Designing a nanobody against a tetratricopeptide repeat protein

A surface that mixes amides and carboxylates with aliphatic side chains sets a binder two tasks at once. It must cover the nonpolar groups closely, and it must offer new partners to the polar groups whose water it displaces. Our target, a tetratricopeptide repeat protein from Paludisphaera soli, presents such a surface, built mostly from helices. All the structures and binding effects discussed here are computed, and none is measured.

The target sequence, which may be one domain of the protein: MDRALPLLEKALARQKSRLGADHASTLNTMSNLAEAYQSAGKMDLALPLYEETLRLVRARMGPSHPDTLACMNNLAVSYQYAGRPEKAAPLLEETLERMRAELAEGHPDTLAGMNNLAAAYRQA

The starting binder, a nanobody (VHH): QVQLVESGGGLVQAGGSLRLSCAASGRTLSTYSVGWFRQAQGKEREFVATISSSGGSTYYTNSVKGRFTISRDDATNTVYLQMNSLKPEDTAIYYCAATLFLSTYGRPQPYLFPYWGQGTQVTVSS

In silico complex, binder last:
Amino acid sequence: MDRALPLLEKALARQKSRLGADHASTLNTMSNLAEAYQSAGKMDLALPLYEETLRLVRARMGPSHPDTLACMNNLAVSYQYAGRPEKAAPLLEETLERMRAELAEGHPDTLAGMNNLAAAYRQA
Amino acid sequence: QVQLVESGGGLVQAGGSLRLSCAASGRTLSTYSVGWFRQAQGKEREFVATISSSGGSTYYTNSVKGRFTISRDDATNTVYLQMNSLKPEDTAIYYCAATLFLSTYGRPQPYLFPYWGQGTQVTVSS
């Protein structure tokens, strides 16, 4: 894992320079790097990177796009992992609300979203 | 947008094999992580297997370990699920799904995947 970090950091810097910060490949590398930081216990690096990824995806795709919802969920999960469920809950609430606007009430994704929100409430 | 189409399902005897394909169009799969999920009649959709965008990480639900293999061929924009030693409890509609942002926590959940195929039926007779 620790050998992957320098490679991902170099790839991200190159992709930002060549492709731009909001290119799909750049955003994928940002997410992979945030995951690697999280696995290494480096939450002070992981969380800002997940937050920036969400900002860029939301600005490009809008607040209800499936990519935006995935980023919101990943950030919420990262907050839970960092022991900050109070920051995770609002993201999960918004994700669920937007899923309800797009999906039927009994849809499996809606039910899974409700379960994740309940877990965040229990952790808080 | 990435659009996904599953194929390769069908009727097979227990102990047999099938290979499912998930072909993508619209965008290349090389930047996406891909998962297979399945839904048996009357049950919730459940995780089967995932493969990372790099192809270096695979993960399987316990009931399929050693029997199923997920793989990707980015040159043909296709992900495969090789299913061996099939059992009647493997009967389900199988879906492929893609995400740019694979979850790092817990079992992969369906709502984390914004792009889905329409499904292919696998039926395993005893």

Residues are numbered sequentially along each chain, without an antibody numbering scheme. In the starting model, the binder works mainly through CDR3, its third complementarity-determining loop. Its Phe101 lies among target residues that include Leu27, Val57 and Cys71, while its Tyr105 meets Val77, its Tyr111 meets Met99 and Asp109, and its Pro114 meets Pro66. Thr31 in CDR1, Ser53 in CDR2 and Leu100 in CDR3 hydrogen-bond to the target's Asn28. Each variant is made from the running best and compared with it, and its edits carry forward only if it does better.

The P114L variant is predicted to bind the target worse. In the starting design this CDR3 proline rests against the target's Pro66, whereas the leucine version cannot be placed on the target with confidence. Both residues are nonpolar, so the loss may reflect proline's compact shape or its restraint on the backbone. Pro114 stays.

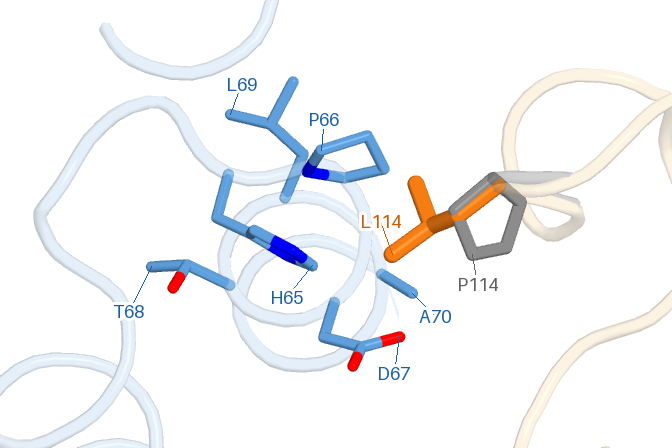
P114L is laid onto the earlier design's pose, with the old side chain in gray, the new one in orange and target residues, including His65, Pro66 and Asp67, in blue. These views use one predicted model apiece and draw its polar contacts as dashes; the text goes by what most predictions agree on, which may be fewer bonds.

The edit F113V, also in CDR3, is classified as affinity-enhancing in the prediction. The phenylalanine has no consistent contact with the target, and the valine only grazes Pro66. The gains appear elsewhere in the loop: the binder's Thr104 now hydrogen-bonds to the target's Asn74 through both backbone and side chain, and its Tyr105 bonds to Gln80. The smaller residue may let this version of the loop settle differently. This variant becomes the running best.

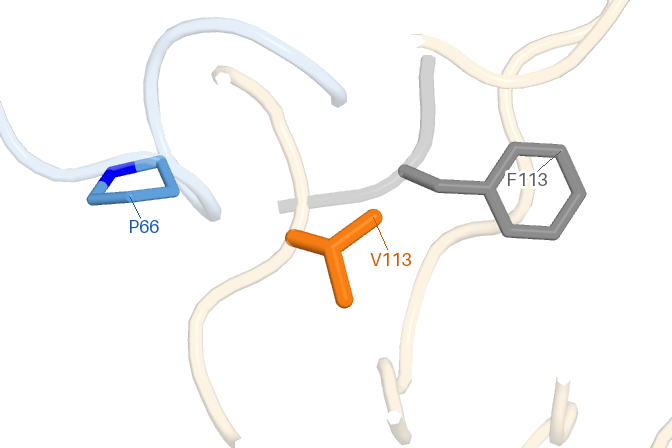
F113V is shown beside the target's Pro66.

For Y105S, the computed reading is probably a far worse binder. In the running best, this CDR3 tyrosine lies against the target's Asn73, Val77, Leu92 and Asn116 and hydrogen-bonds to Gln80. With serine, no dependable arrangement of the complex emerges. Serine keeps a hydroxyl but lacks the ring, and presumably can neither cover that surface nor reach across it. We keep Tyr105.

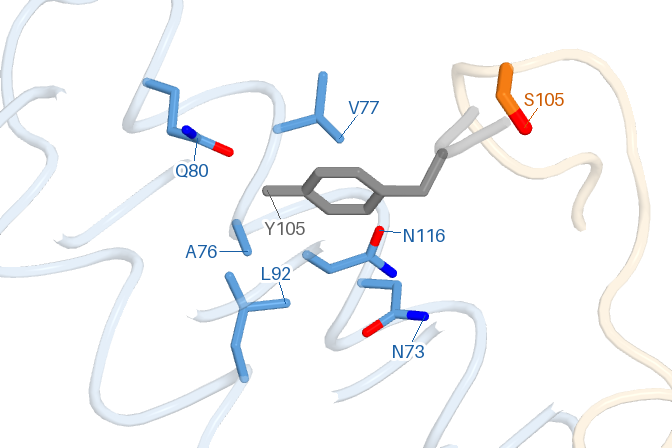
Y105S is laid onto the earlier pose, near the target's Asn73, Val77, Gln80, Leu92 and Asn116.

The predicted binding verdict on L102P is greatly improved. Leucine and proline at this CDR3 position both make a backbone hydrogen bond to the target's Asn74. Around the proline, the binder's Thr104 gains packing against Asn74, and its Leu112 against Ala70 and Asn73. A reasonable inference is that proline, whose ring limits backbone rotation, holds the loop in a shape that suits the site. Notice that the binder's Tyr105 gives up its contacts with Asn73 and Leu92 and its bond to Gln80, so these appear dispensable. L102P joins F113V in the running best.

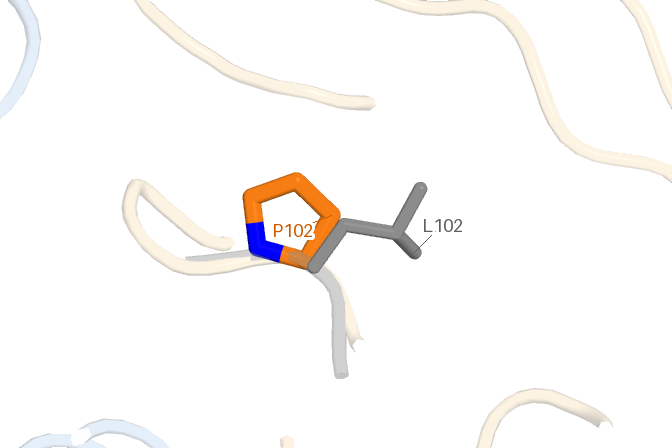
L102P is shown alone, with no target residue close enough to be drawn.

The F101W variant is expected to bind the target far worse. The binder's Phe101 nestles among the target's Leu27, Ser31, Thr53, Val57, Asp67 and Cys71, and with tryptophan the model finds no reliable fit. Tryptophan is aromatic too, but its fused rings are probably too large for the space that the phenyl ring occupies. The edit is dropped.

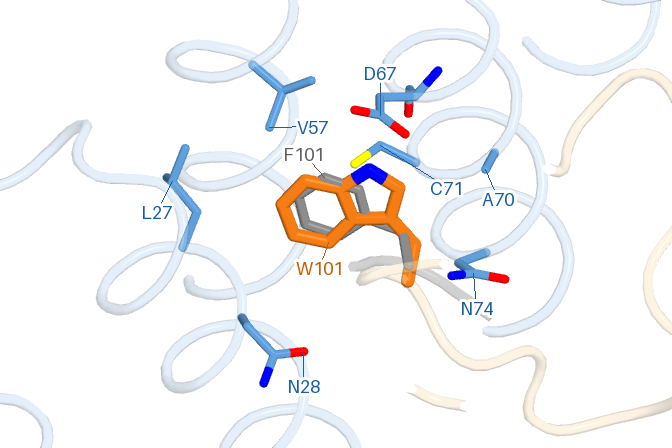
F101W is shown among target residues including Leu27, Val57, Asp67, Ala70 and Cys71.

Computation classes L100V as strongly affinity-reducing. Leu100, in CDR3, leans on the target's Ala24, while valine contacts Leu27 and Asn28 instead. Valine is shorter and branches closer to the backbone, so it may miss the alanine and crowd the area beside the binder's Phe101. New contacts are not necessarily useful ones, and Leu100 stays.

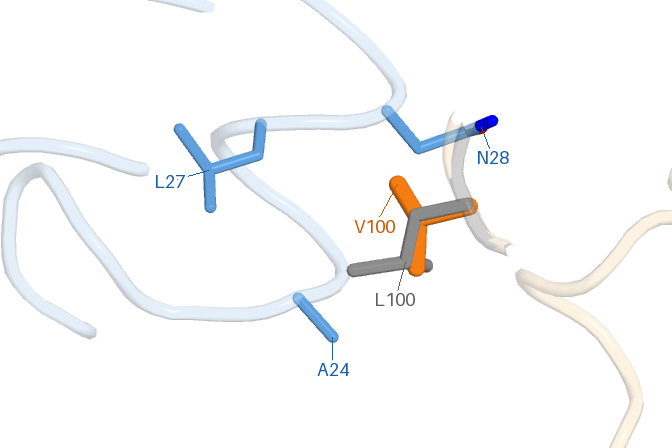
L100V is shown with the target's Ala24, Leu27 and Asn28.

Taken together, F101W and P102H probably make a far worse binder, according to the prediction. They replace both the ring that sits by the target's Leu27 and Val57 and the proline whose backbone bonds to Asn74, and the variant's placement is uncertain. Since F101W alone is already very costly, we learn little about histidine at 102. Neither edit is kept.

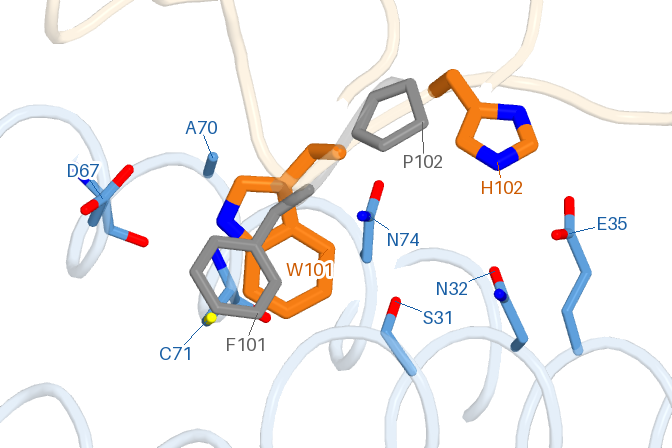
F101W and P102H are laid onto the earlier pose, near the target's Ser31, Glu35, Asp67, Cys71 and Asn74.

With L100G, the verdict on modelled binding is much worsened. Glycine removes the side chain that touches the target's Ala24 and makes the backbone more flexible, and no trustworthy bound structure results. Read alongside the valine variant, this suggests that the position needs leucine's reach and shape. The running best is unchanged.

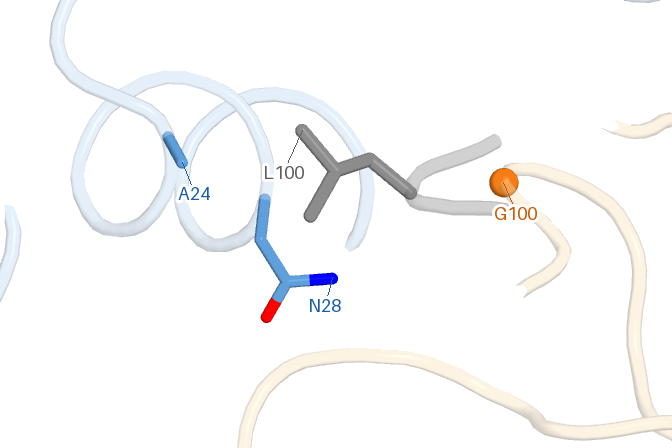
L100G is laid onto the earlier pose, beside the target's Ala24 and Asn28.

The Q109G variant is predicted to bind the target far worse. The binder's Gln109, in CDR3, lies against the target's Asp109 and hydrogen-bonds to its backbone. Glycine has no side chain for either job, and the model cannot position this variant securely. The glutamine plausibly tethers this stretch of the loop, although added flexibility could also contribute to the loss. Gln109 is retained.

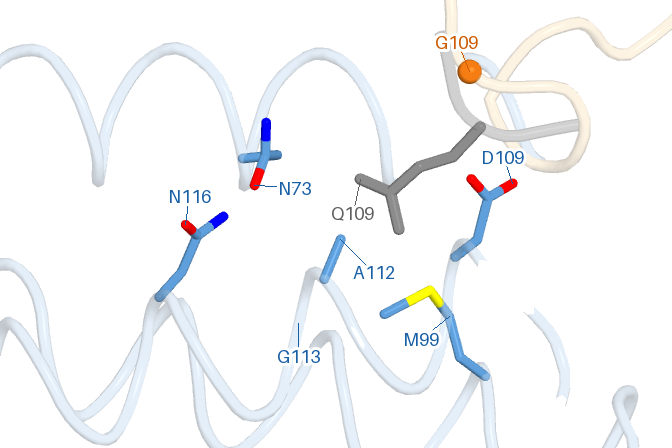
Q109G is shown with target residues including Asp109, Ala112, Gly113 and Asn116.

The pair Y32R and S103P is classified as strongly reducing predicted affinity. The binder's Tyr32, in CDR1, has no lasting contact with the target, and its Ser103, in CDR3, only brushes Asn73 and Asn74. The variant has no well-defined bound position, and such light contacts do not explain why. Either the new charge or the new backbone restraint could be responsible, and both edits are discarded.

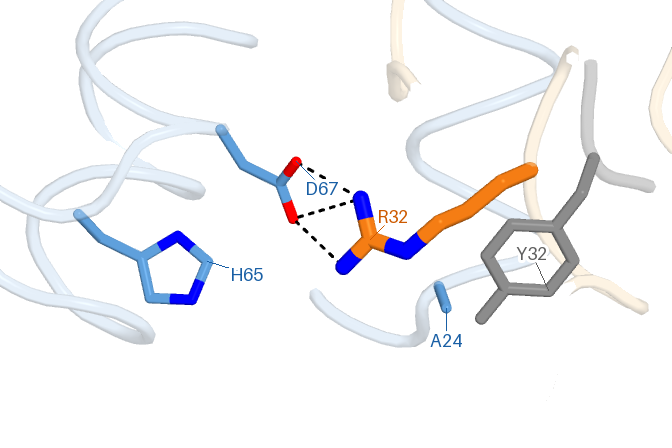
Y32R is shown with the target's Ala24, His65 and Asp67.

P102T gives what is probably a far worse binder in the model. The binder's Pro102 bonds to the target's Asn74 through its backbone, which threonine could in principle do as well, yet the variant does not dock convincingly. Proline now outperforms both leucine and threonine here, supporting the idea that its value lies in shaping the loop. Pro102 stays.

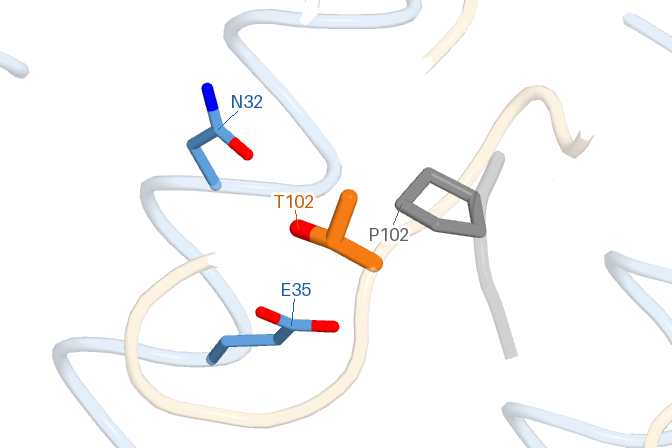
P102T is shown with the target's Asn32 and Glu35.

For T99S, the computed binding verdict is worsened. Threonine and serine at this CDR3 position both make only glancing contact with the target's Asp67, so the contacts offer no explanation. The missing methyl group may help support the loop from within, but that is conjecture. We keep Thr99.

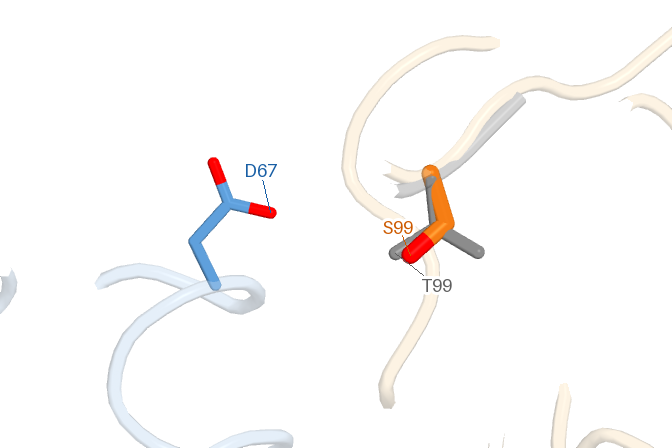
T99S is shown beside the target's Asp67.

The P110H variant is expected to bind the target worse. Pro110, in CDR3, scarcely meets the target's Asp109, whereas histidine makes a backbone hydrogen bond to it. Replacing proline frees a backbone NH, a natural partner for a carboxylate. That gain seems to be outweighed, perhaps by the cost of accommodating histidine's bulk, and the edit is not adopted.

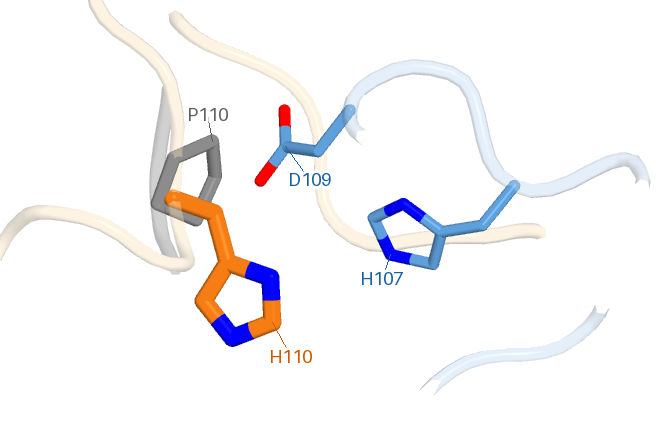
P110H is shown with the target's His107 and Asp109.

P114L, now made in the binder carrying F113V and L102P, is computed to be strongly affinity-reducing. Here the binder's Pro114 sits against the target's Pro66 and Asp67, and leucine again leaves the complex poorly defined. Seeing a loss in two backgrounds strengthens the inference that nonpolar character alone is not enough at this position. The proline stays.

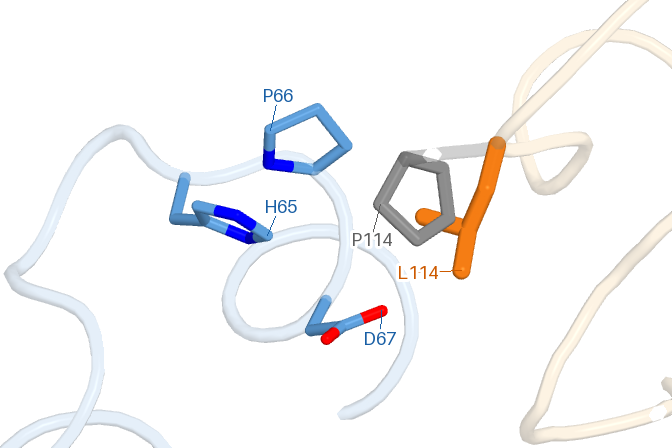
P114L is shown with the target's His65, Pro66 and Asp67.

The prediction marks F101V as probably a far worse binder. Valine is likely too short to span the space that the binder's Phe101 fills between the target's Leu27, Thr53, Val57 and Cys71, and no credible bound geometry is found. With both a larger and a smaller hydrophobic residue losing heavily, this pocket appears to select for size and shape. Phe101 is retained.

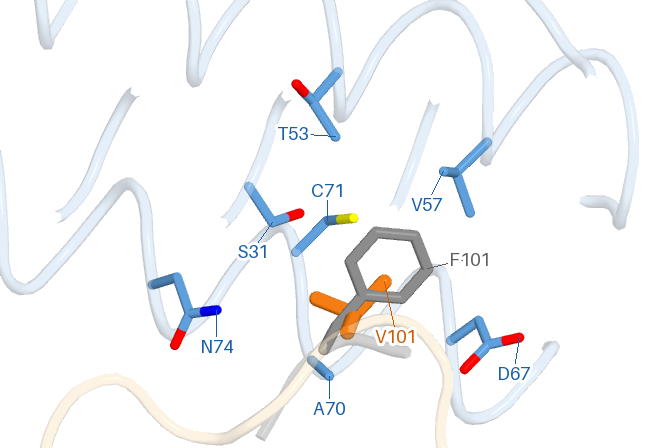
F101V is shown among target residues including Ser31, Thr53, Val57, Asp67 and Cys71.

For P110G together with V113F, the predicted binding verdict is improved. The binder's Gly110 makes a backbone hydrogen bond to the target's Asp109, which proline only grazed, and its Gln109 gains packing against Ala112. Position 113 returns to its original phenylalanine and, like the valine, just skims the target's Pro66. Glycine may offer the bond seen with histidine without the bulk, but neither edit is tested alone in this background, so the credit belongs to the pair. Both enter the running best.

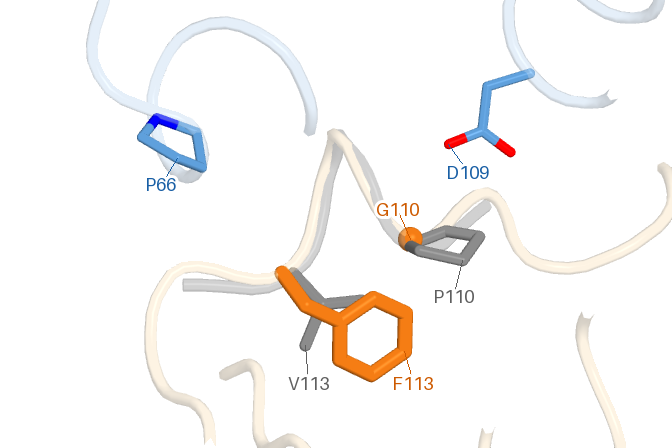
P110G and V113F are shown with the target's Pro66 and Asp109.

The variant combining F113V and P114N is predicted to bind the target far worse. In the running best, Phe113 hardly touches the target's Pro66, while Pro114 fits against His65, Pro66 and Asp67. After the edits, the binder's position is unresolved. The leucine variants make loss of the proline the likelier cause, although this pair cannot establish that. Neither edit carries forward.

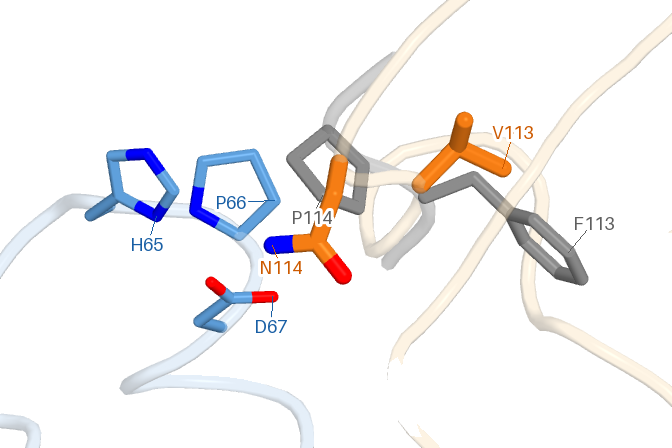
P114N and F113V are laid onto the earlier pose, near the target's His65, Pro66 and Asp67.

L112W is classified by the model as strongly affinity-reducing. Leu112, in CDR3, contacts the target's Leu69, Ala70 and Asn73. Tryptophan keeps these partners and adds Thr95 and Met99, and the binder's Leu100 gains packing against Asn28. However, its Thr104 loses a hydrogen bond to Asn74, its Tyr111 loses one to the backbone of Arg98, and its framework residue Glu44 comes away from His107. The larger ring seems to gain local contact by displacing other parts of the interface. Leu112 stays.

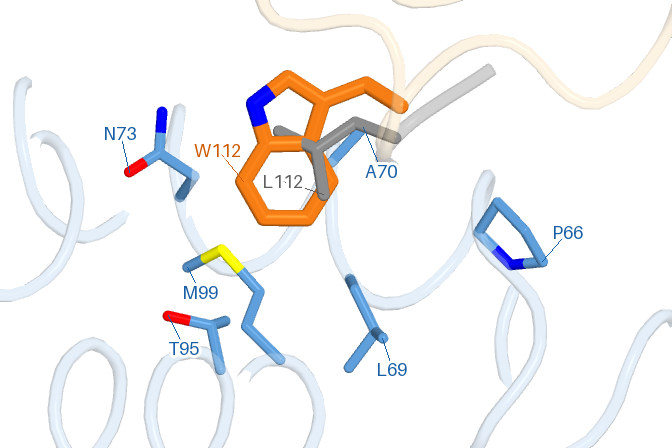
L112W is shown with target residues including Leu69, Ala70, Asn73, Thr95 and Met99.

The overall best is therefore the variant produced by P110G and V113F. Because position 113 has reverted, it differs from the start only by L102P and P110G. It is predicted to bind far better than the starting design, and its interface is modelled with confidence.

Its sequence: QVQLVESGGGLVQAGGSLRLSCAASGRTLSTYSVGWFRQAQGKEREFVATISSSGGSTYYTNSVKGRFTISRDDATNTVYLQMNSLKPEDTAIYYCAATLFPSTYGRPQGYLFPYWGQGTQVTVSS

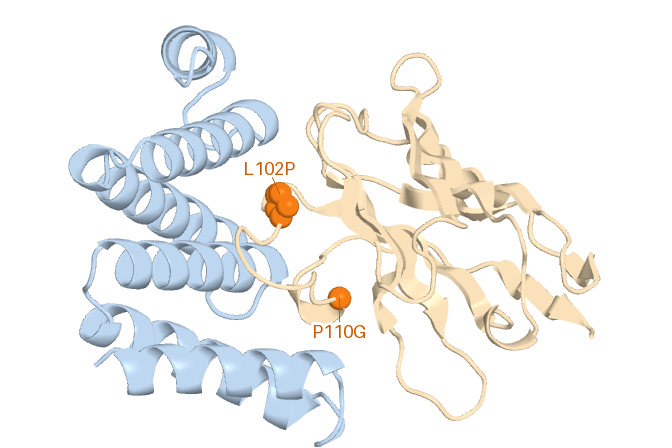
The whole final complex is shown with the target in pale blue, the binder in pale orange and the side chains that differ from the start as orange spheres.

What the predictions favor for this target is a CDR3 with closely fitted nonpolar side chains. They prefer phenylalanine at binder position 101, in the pocket by the target's Leu27, Val57 and Cys71, with leucine at 100 against Ala24 and leucine at 112 against Leu69 and Ala70. They also prefer tyrosine at 105 over Val77 and proline at 114 against His65, Pro66 and Asp67. The binder's Tyr111 makes broad contact around the target's Met99 and hydrogen-bonds to Arg98 and Glu102, though no variant tests it.

The favored design also supplies partners for the target's polar groups, often from its backbone. The target's Asn28 pairs with the binder's Thr31 and Leu100, its Asn74 with Pro102 and Thr104, and its Asp109 with Gln109 and Gly110. The predictions favor threonine at 99, a rigid proline at 102, glutamine's long amide at 109, and glycine at 110 in company with phenylalanine at 113. They argue against tryptophan at 101 or 112, histidine at 110, shorter side chains at 100, 101, 105 or 109, and replacing the prolines at 102 and 114. An added contact appears to help only when the rest of the loop can keep its fit.